The target is an X8 domain-containing protein from Liliopsida: MASHAGRLLLLLALAAALAGRSEGAWCVCRPDLPDATLQRTLDYACGSAADCKPIQRNAACFAPDTVKAHCSYAVNSYYQRSGQNPLACVFSSTAVISSTDPSTNGCKYPATPRIVEH

The starting binder is a nanobody, numbered sequentially along its chain: QVQLVESGGGLVQAGDSLRLSCAASGRTSGINAMGWFRQAPGKERERVASINTDDGGTDYADSVKGRFTISRDNAKRTLYLQMNTLKPEDTAVYYCAARVGIRDTYWGQGTQVTVSS

Predicted complex (target, then binder):
């Protein structure tokens, strides 16, 4: 049987293909910026719409324990929870839209936006 | 609800400058990001520039970096796009957008910018 994560990833791939989207849609932090800069972005996202429980100690996305990795998880959580809002990956030029799934072993980045009726 | 009204579009020649304005009204206290998008004939709408309203952080599409500047006035009800060194490729309908809360986006009706060579 496919896991919930496997079914979710399959549905996202099918949706992108059917809608003519060949790129995925994740928000990730720029890896070329200093940790101090990315820490501010991480804190902003976690203090707002992101769900940052997965990057806390002993959680699935804590490793790698770097500001860059935690920043990317946080801004992506924020972005997906916004329903991929066109104004939700703005983070003062510290983040960019990525077509590549940033997930790693043991840490799955959300890719299904939460739906909030407009 | 939020209402957005763009102005300042028009026909200009390559190399000219133009300043777009977007007046926001209604329940504007919840706006946490604003931006300019454009749609050229036969193309998808693309983000041009955006601004986070709480810290003023900005972001620009690569095609406009160094030429366009997004800003807000002190009253926080008007968004601007200063467009310098305009090119024919900048020809599009320009839309103002605002995000309220986490998921809600409001759009203006758009203003046409036409850049002739």
């Amino acid at each position: 049987m496919a896991s919930h994560a496997g079914r979710l990833l399959l549905l996202l791939a099918l949706a992108a293909a059917l809608a003519g989207r060949s790129e995925g849609a994740w928000c990730v932090c720029r890896p070329d910026l200093p940790d101090a800069t990315l820490q501010r972005t991480l804190d902003y996202a976690c203090g707002s719409a992101a769900d940052c429980k997965p990057i806390q100690r002993n959680a699935a996305c804590f490793a790698p324990d770097t500001v860059k990795a935690h920043c990317s998880y946080a801004v992506n959580s924020y972005y997906q929870r916004s329903g991929q809002n066109p104004l939700a990956c703005v983070f003062s030029s510290t983040a960019v839209i990525s077509s590549t799934d940033p997930s790693t072993n043991g840490c799955k980045y959300p890719a299904t936006p939460r739906i909030v009726e407009h | 609800q939020v209402q957005l009204v763009e102005s300042g579009g028009g026909l200009v020649q390559a190399g000219d400058s133009l300043r777009l304005s977007c007046a926001a009204s209604g329940r504007t206290s919840g706006i946490n990001a604003m931006g300019w998008f454009r749609q050229a004939p036969g193309k998808e709408r693309e983000r041009v520039a955006s601004i986070n309203t709480d810290d003023g952080g900005t972001d620009y599409a690569d095609s406009v970096k160094g030429r366009f500047t997004i800003s807000r006035d002190n009253a926080k009800r008007t968004l601007y796009l200063q467009m310098n060194t305009l090119k024919p490729e900048d020809t599009a309908v320009y839309y103002c957008a605002a995000r309220v809360g986490i998921r809600d986006t409001y759009w203006g009706q758009g203003t046409q910018v036409t850049v002739s060579s």

All structures and binding outcomes here are computed predictions, and none has been measured.

Q: Could replacing Ser50 with Thr, Asn52 with Val and Asp59 with Tyr, all in the binder's CDR2, weaken the interaction with the target?

A: Yes, it is predicted to weaken greatly. In the starting binder, Ser50 rests against target Val90, Asn52 grazes Tyr44 and Val90, and Asp59 hydrogen-bonds to Ser93. The variant has no reliable pose. Added branching and bulk may crowd this surface, but no single replacement can be blamed.

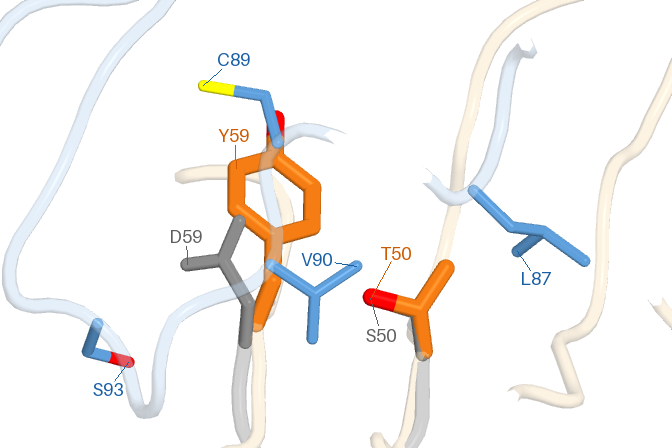
Asp59 to Tyr and Ser50 to Thr are overlaid on the parent pose near target Val90 and Ser93, with old side chains gray, new ones orange and target residues blue. Throughout, dashed lines are the polar contacts of just the one model drawn; the text counts only contacts that most of the models share.

Q: What is the verdict on Asp55 to Glu, in CDR2?

A: Predicted to be neutral, so the starting binder remains the parent sequence. Asp55 hydrogen-bonds to target Ser92, whereas the longer Glu only brushes Tyr44 and Ser92. That bond seems to contribute little.

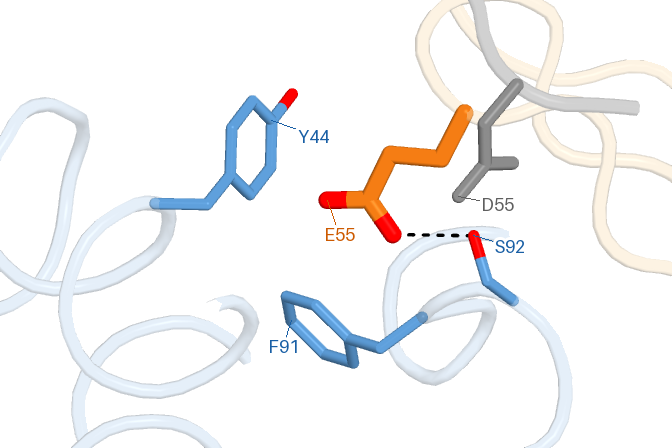
Asp55 to Glu is shown in the variant's pose beside target Tyr44, Phe91 and Ser92.

Q: Could Gly57 to Asn and Thr58 to Gln in CDR2, with Ala97 to Tyr in CDR3, give a tighter hold?

A: No, the modelled hold is far looser, with no dependable placement. Gly57 lies close to target Val90 and Ser92, Thr58 bonds to Ser93 through its backbone, and Ala97 just reaches Leu87. Each replacement is larger, so lack of room is plausible.

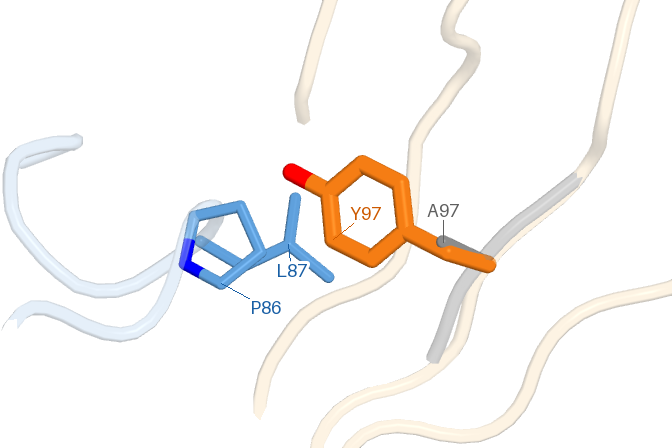
Ala97 to Tyr is overlaid on the parent pose near target Pro86 and Leu87.

Q: Does a variant with Asp59 to Asn, plus Arg99 to Gln and Ile102 to Thr in CDR3, bind more tightly or more loosely than the parent sequence?

A: More loosely, the prediction says, and its pose is uncertain. Binder Arg99 hydrogen-bonds to target Tyr78 and the Leu87 backbone while lying along Asn85, Leu87 and Ala88. Ile102 packs against Ala49 and Ser82. Shorter, polar replacements may cover these helical residues poorly, though Asn59 could also disturb the bond to Ser93.

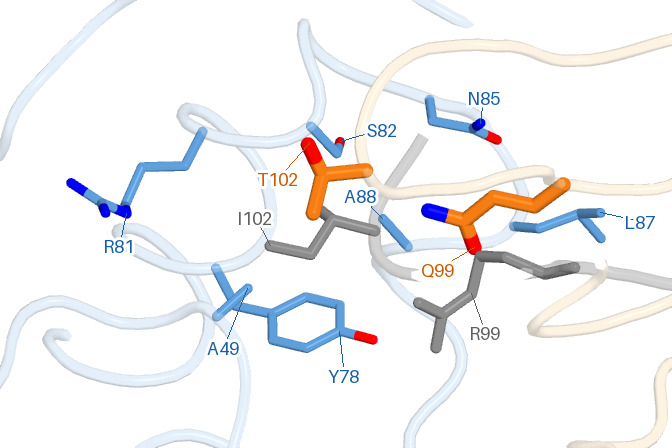
Arg99 to Gln and Ile102 to Thr appear with target Ala49, Tyr78, Ser82 and Leu87.

Q: With Asp59 to Gly and Ile102 to Leu, is binding tightened or loosened?

A: Tightened, by the look of the model, and this becomes the parent sequence. Gly59 gives up the hydrogen bond to target Ser93. Leu102 keeps the contacts with Ala49 and Ser82 and adds Tyr78 and Arg81. Leucine branches farther from the backbone and may fit these helical residues better, although removing the charge at 59 could also help.

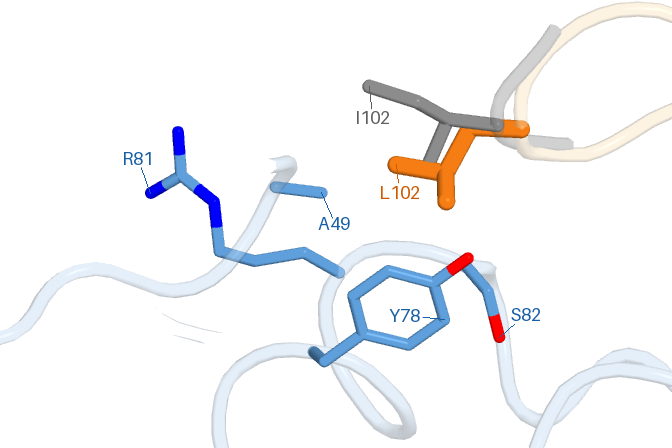
Ile102 to Leu is shown among target Ala49, Tyr78, Arg81 and Ser82.

Q: In which direction does Asp55 to Thr shift affinity?

A: Upward; predicted affinity rises, and Thr55 is carried forward. In this parent sequence Asp55 hardly reaches target Tyr44. Thr55 packs against it, and binder Asn52 gains a hydrogen bond to the same tyrosine. A small, uncharged side chain with a methyl group probably suits the ring better than either Asp or Glu.

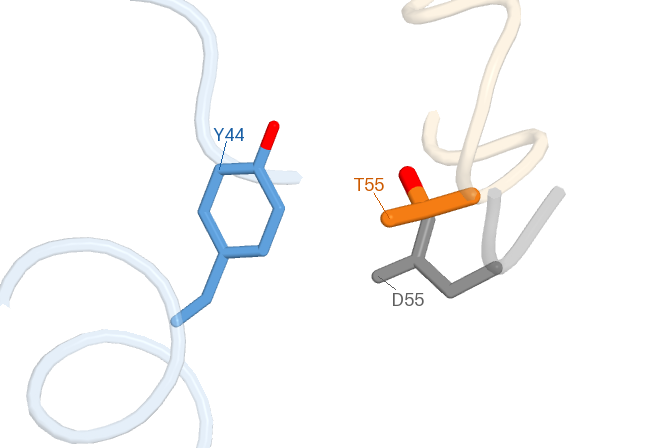
Asp55 to Thr is shown beside target Tyr44.

Q: Could Leu102 to Ser and Arg103 to Asn, both in CDR3, weaken the interaction?

A: Yes, it likely weakens sharply, and no convincing pose remains. Serine is too small to reproduce the leucine's packing around target Tyr78 and Ser82. Asparagine lacks the reach of Arg103, which bonds to the target's Arg81 backbone and rests on Ser82. Either loss could matter.

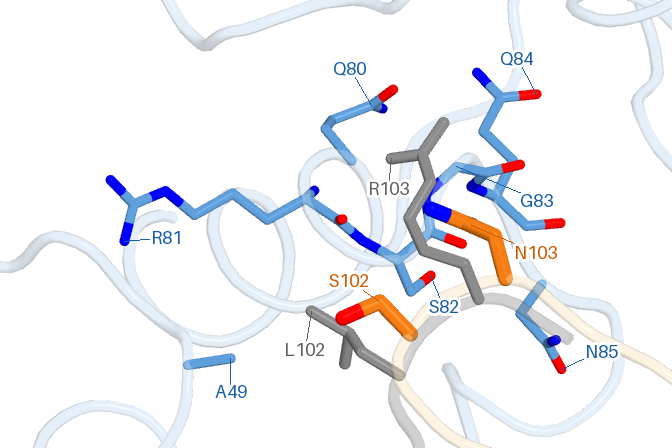
Arg103 to Asn and Leu102 to Ser are overlaid on the parent pose near target Arg81, Ser82 and Asn85.

Q: What is the verdict on Asn52 to Ser, Thr55 to Gly and Gly57 to Tyr?

A: Strongly detrimental in the prediction, which cannot place the binder with confidence. Shortening residues 52 and 55 probably sacrifices their hydrogen bond and packing with target Tyr44. Meanwhile, a large ring replaces the glycine beside target Ser92 and may not fit.

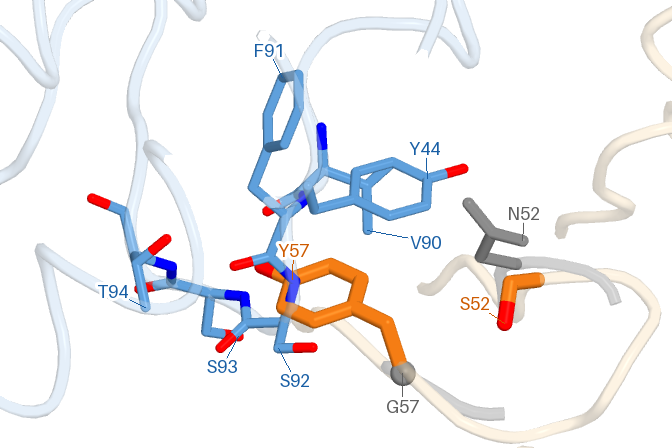
Gly57 to Tyr and Asn52 to Ser are overlaid on the parent pose near target Tyr44, Val90 and Ser92.

Q: Could Arg99 to Leu, Leu102 to Arg and Thr105 to Ala, all in CDR3, give a tighter hold?

A: No, a much looser hold is expected, without a settled pose. Leu99 cannot make the arginine's hydrogen bonds to target Tyr78 and Leu87, and Ala105 lacks the hydroxyl for bonding to Asn85. Arg102 brings charge to a site that leucine fills by packing, near target Arg81. Their separate effects are unknown.

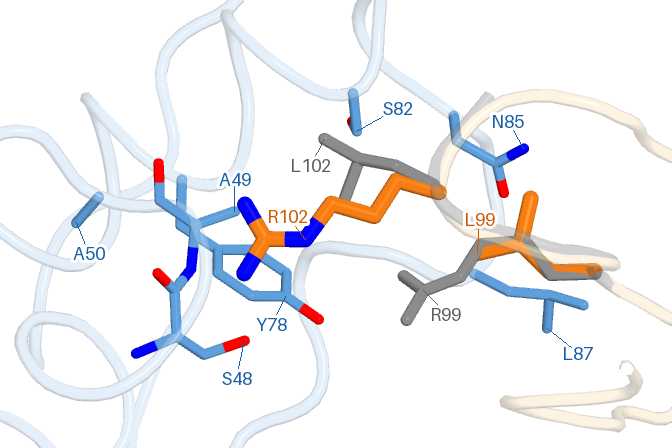
Leu102 to Arg and Arg99 to Leu are overlaid on the parent pose near target Ala49, Tyr78 and Leu87.

Q: Does Gly35 to Leu in CDR1, together with Arg99 to Thr, make binding tighter or looser?

A: Far looser, as computed, with no trustworthy pose. Both binder positions face target Leu87, which Gly35 only skims. Leucine at 35 may take up the space Leu87 needs, while threonine at 99 is probably too short to lie along it and reach Tyr78.

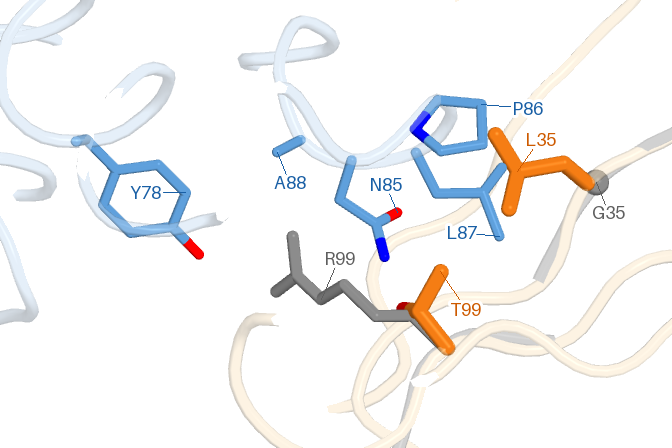
Arg99 to Thr and Gly35 to Leu are overlaid on the parent pose near target Tyr78 and Leu87.

Q: With Gly59 to Gln alone, is binding tightened or loosened?

A: Loosened, according to the model, so the parent sequence keeps Gly59. Glycine has only glancing contact with target Val90 and Ser93, whereas glutamine hydrogen-bonds to the backbone of Ala95, in a strand. Binder Lys65 also no longer sits near the like-charged target Arg30. Both changes look helpful, so the contacts do not explain the decline.

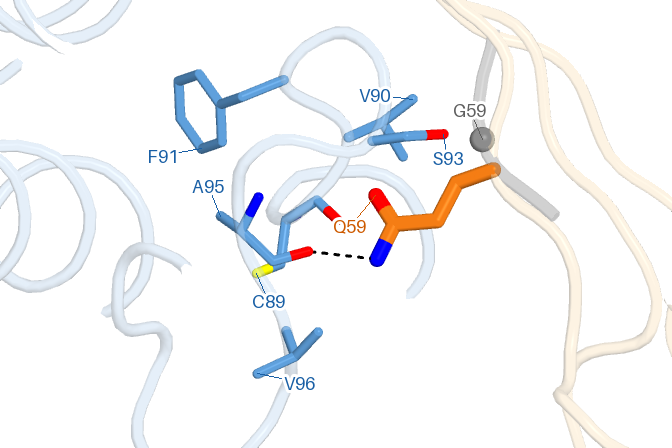
Gly59 to Gln is shown with target Cys89, Val90, Ser93 and Ala95.

Q: In which direction does affinity move when Gly59 to Gln is combined with Arg99 to Leu and Arg103 to Lys?

A: Upward in the prediction, and all three replacements enter the parent sequence. The pose shifts. Gln59 now bonds to the backbone of target Cys89 and Ala95 and packs against Val90. Leu99 gives up the arginine's hydrogen bonds but covers Asn85, Leu87 and Ala88, while Lys103 keeps no steady contact.

Elsewhere, binder Arg47 settles against target Pro86, Ser50 eases off Val90, and Asn52 exchanges its Tyr44 bond for packing on Val90 and Phe91. Since Gln59 alone is unfavorable and Leu99 appears in an earlier, much weaker variant, the benefit seems to depend on the combination and its new pose.

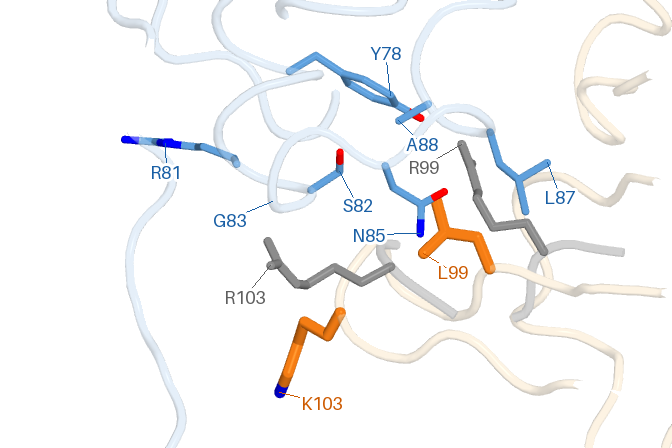
Arg99 to Leu and Arg103 to Lys appear with target Tyr78, Arg81, Asn85, Leu87 and Ala88.

Q: Could Asn52 to Ile weaken the interaction?

A: Yes, the predicted weakening is severe, and the pose becomes unreliable. Asn52 packs against target Val90 and Phe91, which might seem to invite a hydrophobic residue. The contacts offer no clear explanation, but the shape or polarity of the amide may help CDR2 hold its conformation.

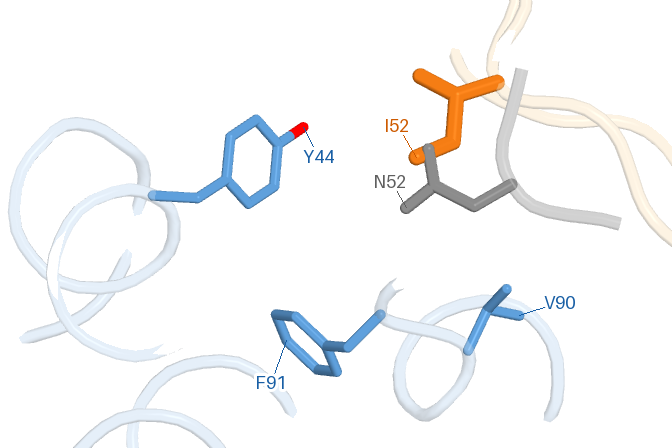
Asn52 to Ile is shown near target Tyr44, Val90 and Phe91.

Q: What is the verdict on Gly35 to Asp, Ser50 to Asn and Gly57 to Val?

A: Predicted to be very detrimental, with no clear binding pose. Gly35 and Ser50 lightly touch target Leu87, and Gly57 skirts the loop from Val90 to Ser93. All three grow, and Asp35 puts a charge beside a hydrophobic side chain. Light contact may mean a close fit with little spare room.

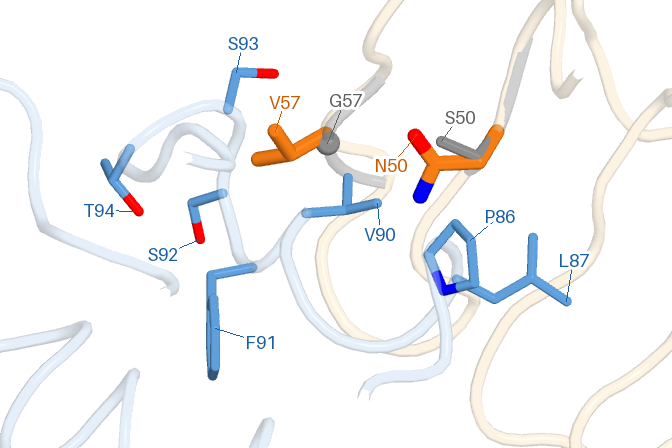
Gly57 to Val and Ser50 to Asn are overlaid on the parent pose near target Leu87, Val90 and Ser92.

Q: Could Thr55 to Tyr, Gln59 to Met and, in CDR3, Ala98 to Met give a tighter hold?

A: No, the computed hold is far looser and the placement doubtful. Thr55 now bonds to the backbone of target Phe91 and packs against Phe91 and Ser92, a fit that tyrosine is unlikely to copy. Met59 lacks the amide that bonds to Cys89 and Ala95, and Met98 adds bulk near Leu87. Any of these could contribute.

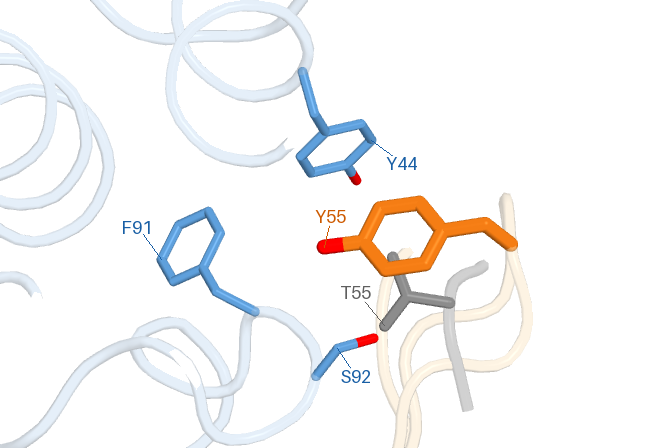
Thr55 to Tyr appears with target Tyr44, Phe91 and Ser92.

Q: Does a variant with Asn52 to Leu and Gln59 to Phe bind more tightly or more loosely than the parent sequence?

A: Much more loosely in the model, which finds no secure pose. Both binder residues pack against target Val90, but hydrophobic replacements apparently cannot stand in for this pair of amides. Phe59 in particular has no way to hydrogen-bond to the target backbone, though its share of the loss is not isolated.

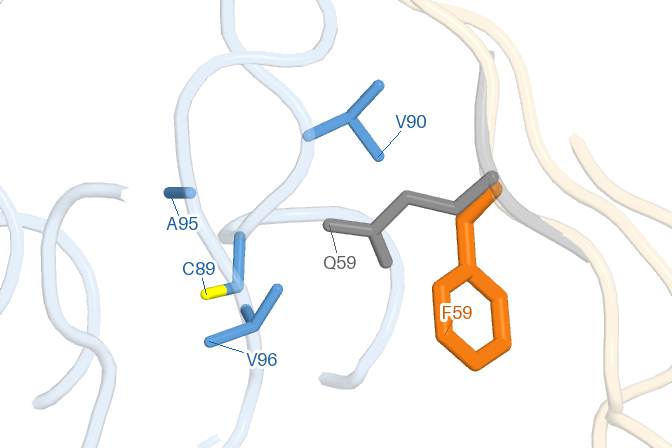
Gln59 to Phe is overlaid on the parent pose near target Cys89, Val90 and Ala95.

Q: With Gly35 to Ser, is binding tightened or loosened?

A: Greatly loosened, by the look of the prediction, and the binder has no dependable pose. Gly35 only grazes target Leu87, yet even a small side chain is poorly tolerated. Together with the Leu35 and Asp35 variants, this suggests that the space needs to stay empty, or that the backbone needs glycine.

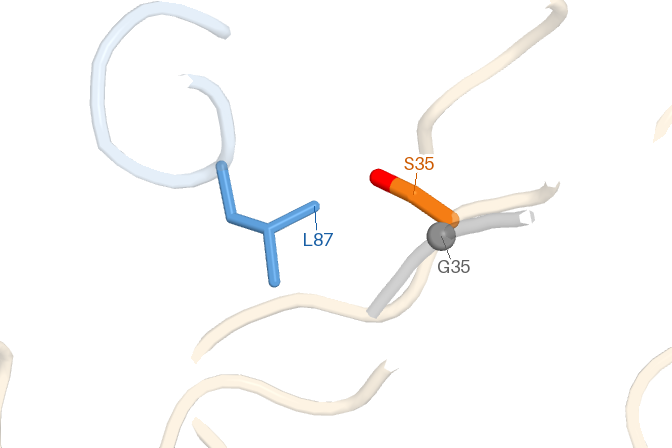
Gly35 to Ser is shown beside target Leu87.

Q: In which direction do Ala33 to Ile in CDR1, Asn52 to Met and Leu102 to Asp shift affinity?

A: Downward; predicted affinity drops steeply, with no credible pose. Ala33 already packs against target Leu87, so isoleucine may crowd it. Met52 removes the amide beside Val90 and Phe91, and Asp102 puts a charge where leucine covers Tyr78 and Ser82. The variant cannot separate these effects.

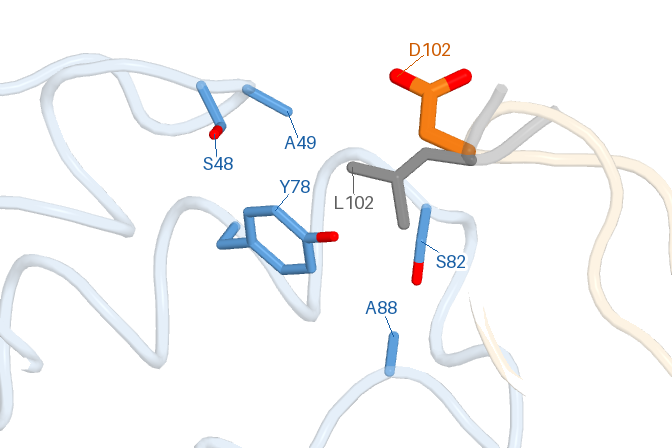
Leu102 to Asp appears with target Ala49, Tyr78 and Ser82.

Q: Could Leu102 to Pro weaken the interaction?

A: Yes, it likely weakens a great deal, leaving the pose unresolved. Proline is largely nonpolar, but it lacks leucine's reach toward target Tyr78 and Ser82 and restricts the backbone. Lost packing, a distorted CDR3 or both could be responsible.

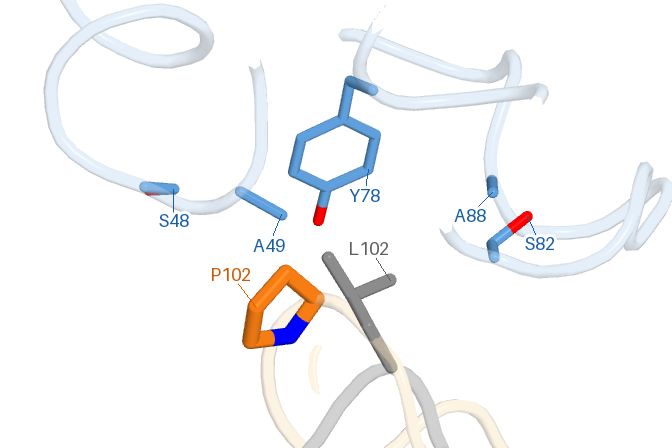
Leu102 to Pro is shown near target Ala49, Tyr78 and Ser82.

The best design overall carries Asp55 to Thr, Asp59 to Gln, Arg99 to Leu, Ile102 to Leu and Arg103 to Lys. It is predicted to bind far better than the start, with moderate confidence in its interface.

Its sequence is: QVQLVESGGGLVQAGDSLRLSCAASGRTSGINAMGWFRQAPGKERERVASINTDTGGTQYADSVKGRFTISRDNAKRTLYLQMNTLKPEDTAVYYCAALVGLKDTYWGQGTQVTVSS

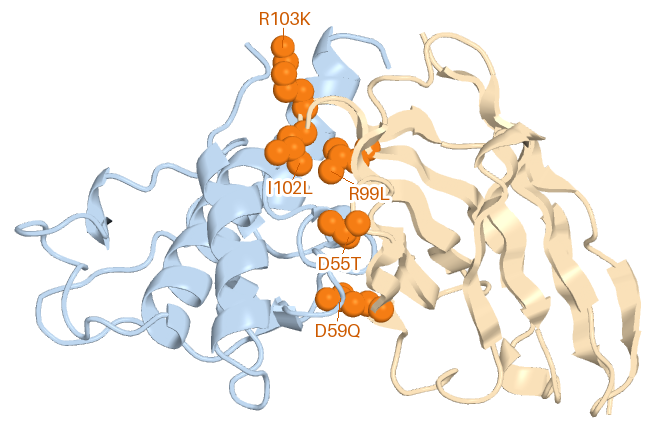
The whole final complex shows the target in pale blue, the binder in pale orange and side chains that differ from the start as orange spheres.

The predictions favor hydrophobic cover for the target's helical residues. Binder Ala33, Phe37 and Leu99 surround Leu87, Phe37 and Arg47 meet Pro86, and Leu102 lies against Tyr78 and Ser82. Thr105 adds a hydrogen bond to target Asn85.

Along the target's Cys89 to Ala95 stretch, they favor polar side chains that can also pack: Asn52 against Val90 and Phe91, Thr55 bonding to the Phe91 backbone, and Gln59 bonding to the Cys89 and Ala95 backbone. Nearby, binder Asp54 bonds to target Tyr44. Gln59 is favored only in company with Leu99 and Lys103.

The clearest things to avoid, each predicted from a single replacement, are Ser at binder position 35, Ile at 52 and Pro at 102. Combined variants also argue, less directly, against other substitutes for Gly35 and Asn52, added bulk at 33, 50, 57, 97 and 98, and polar or charged residues at 102.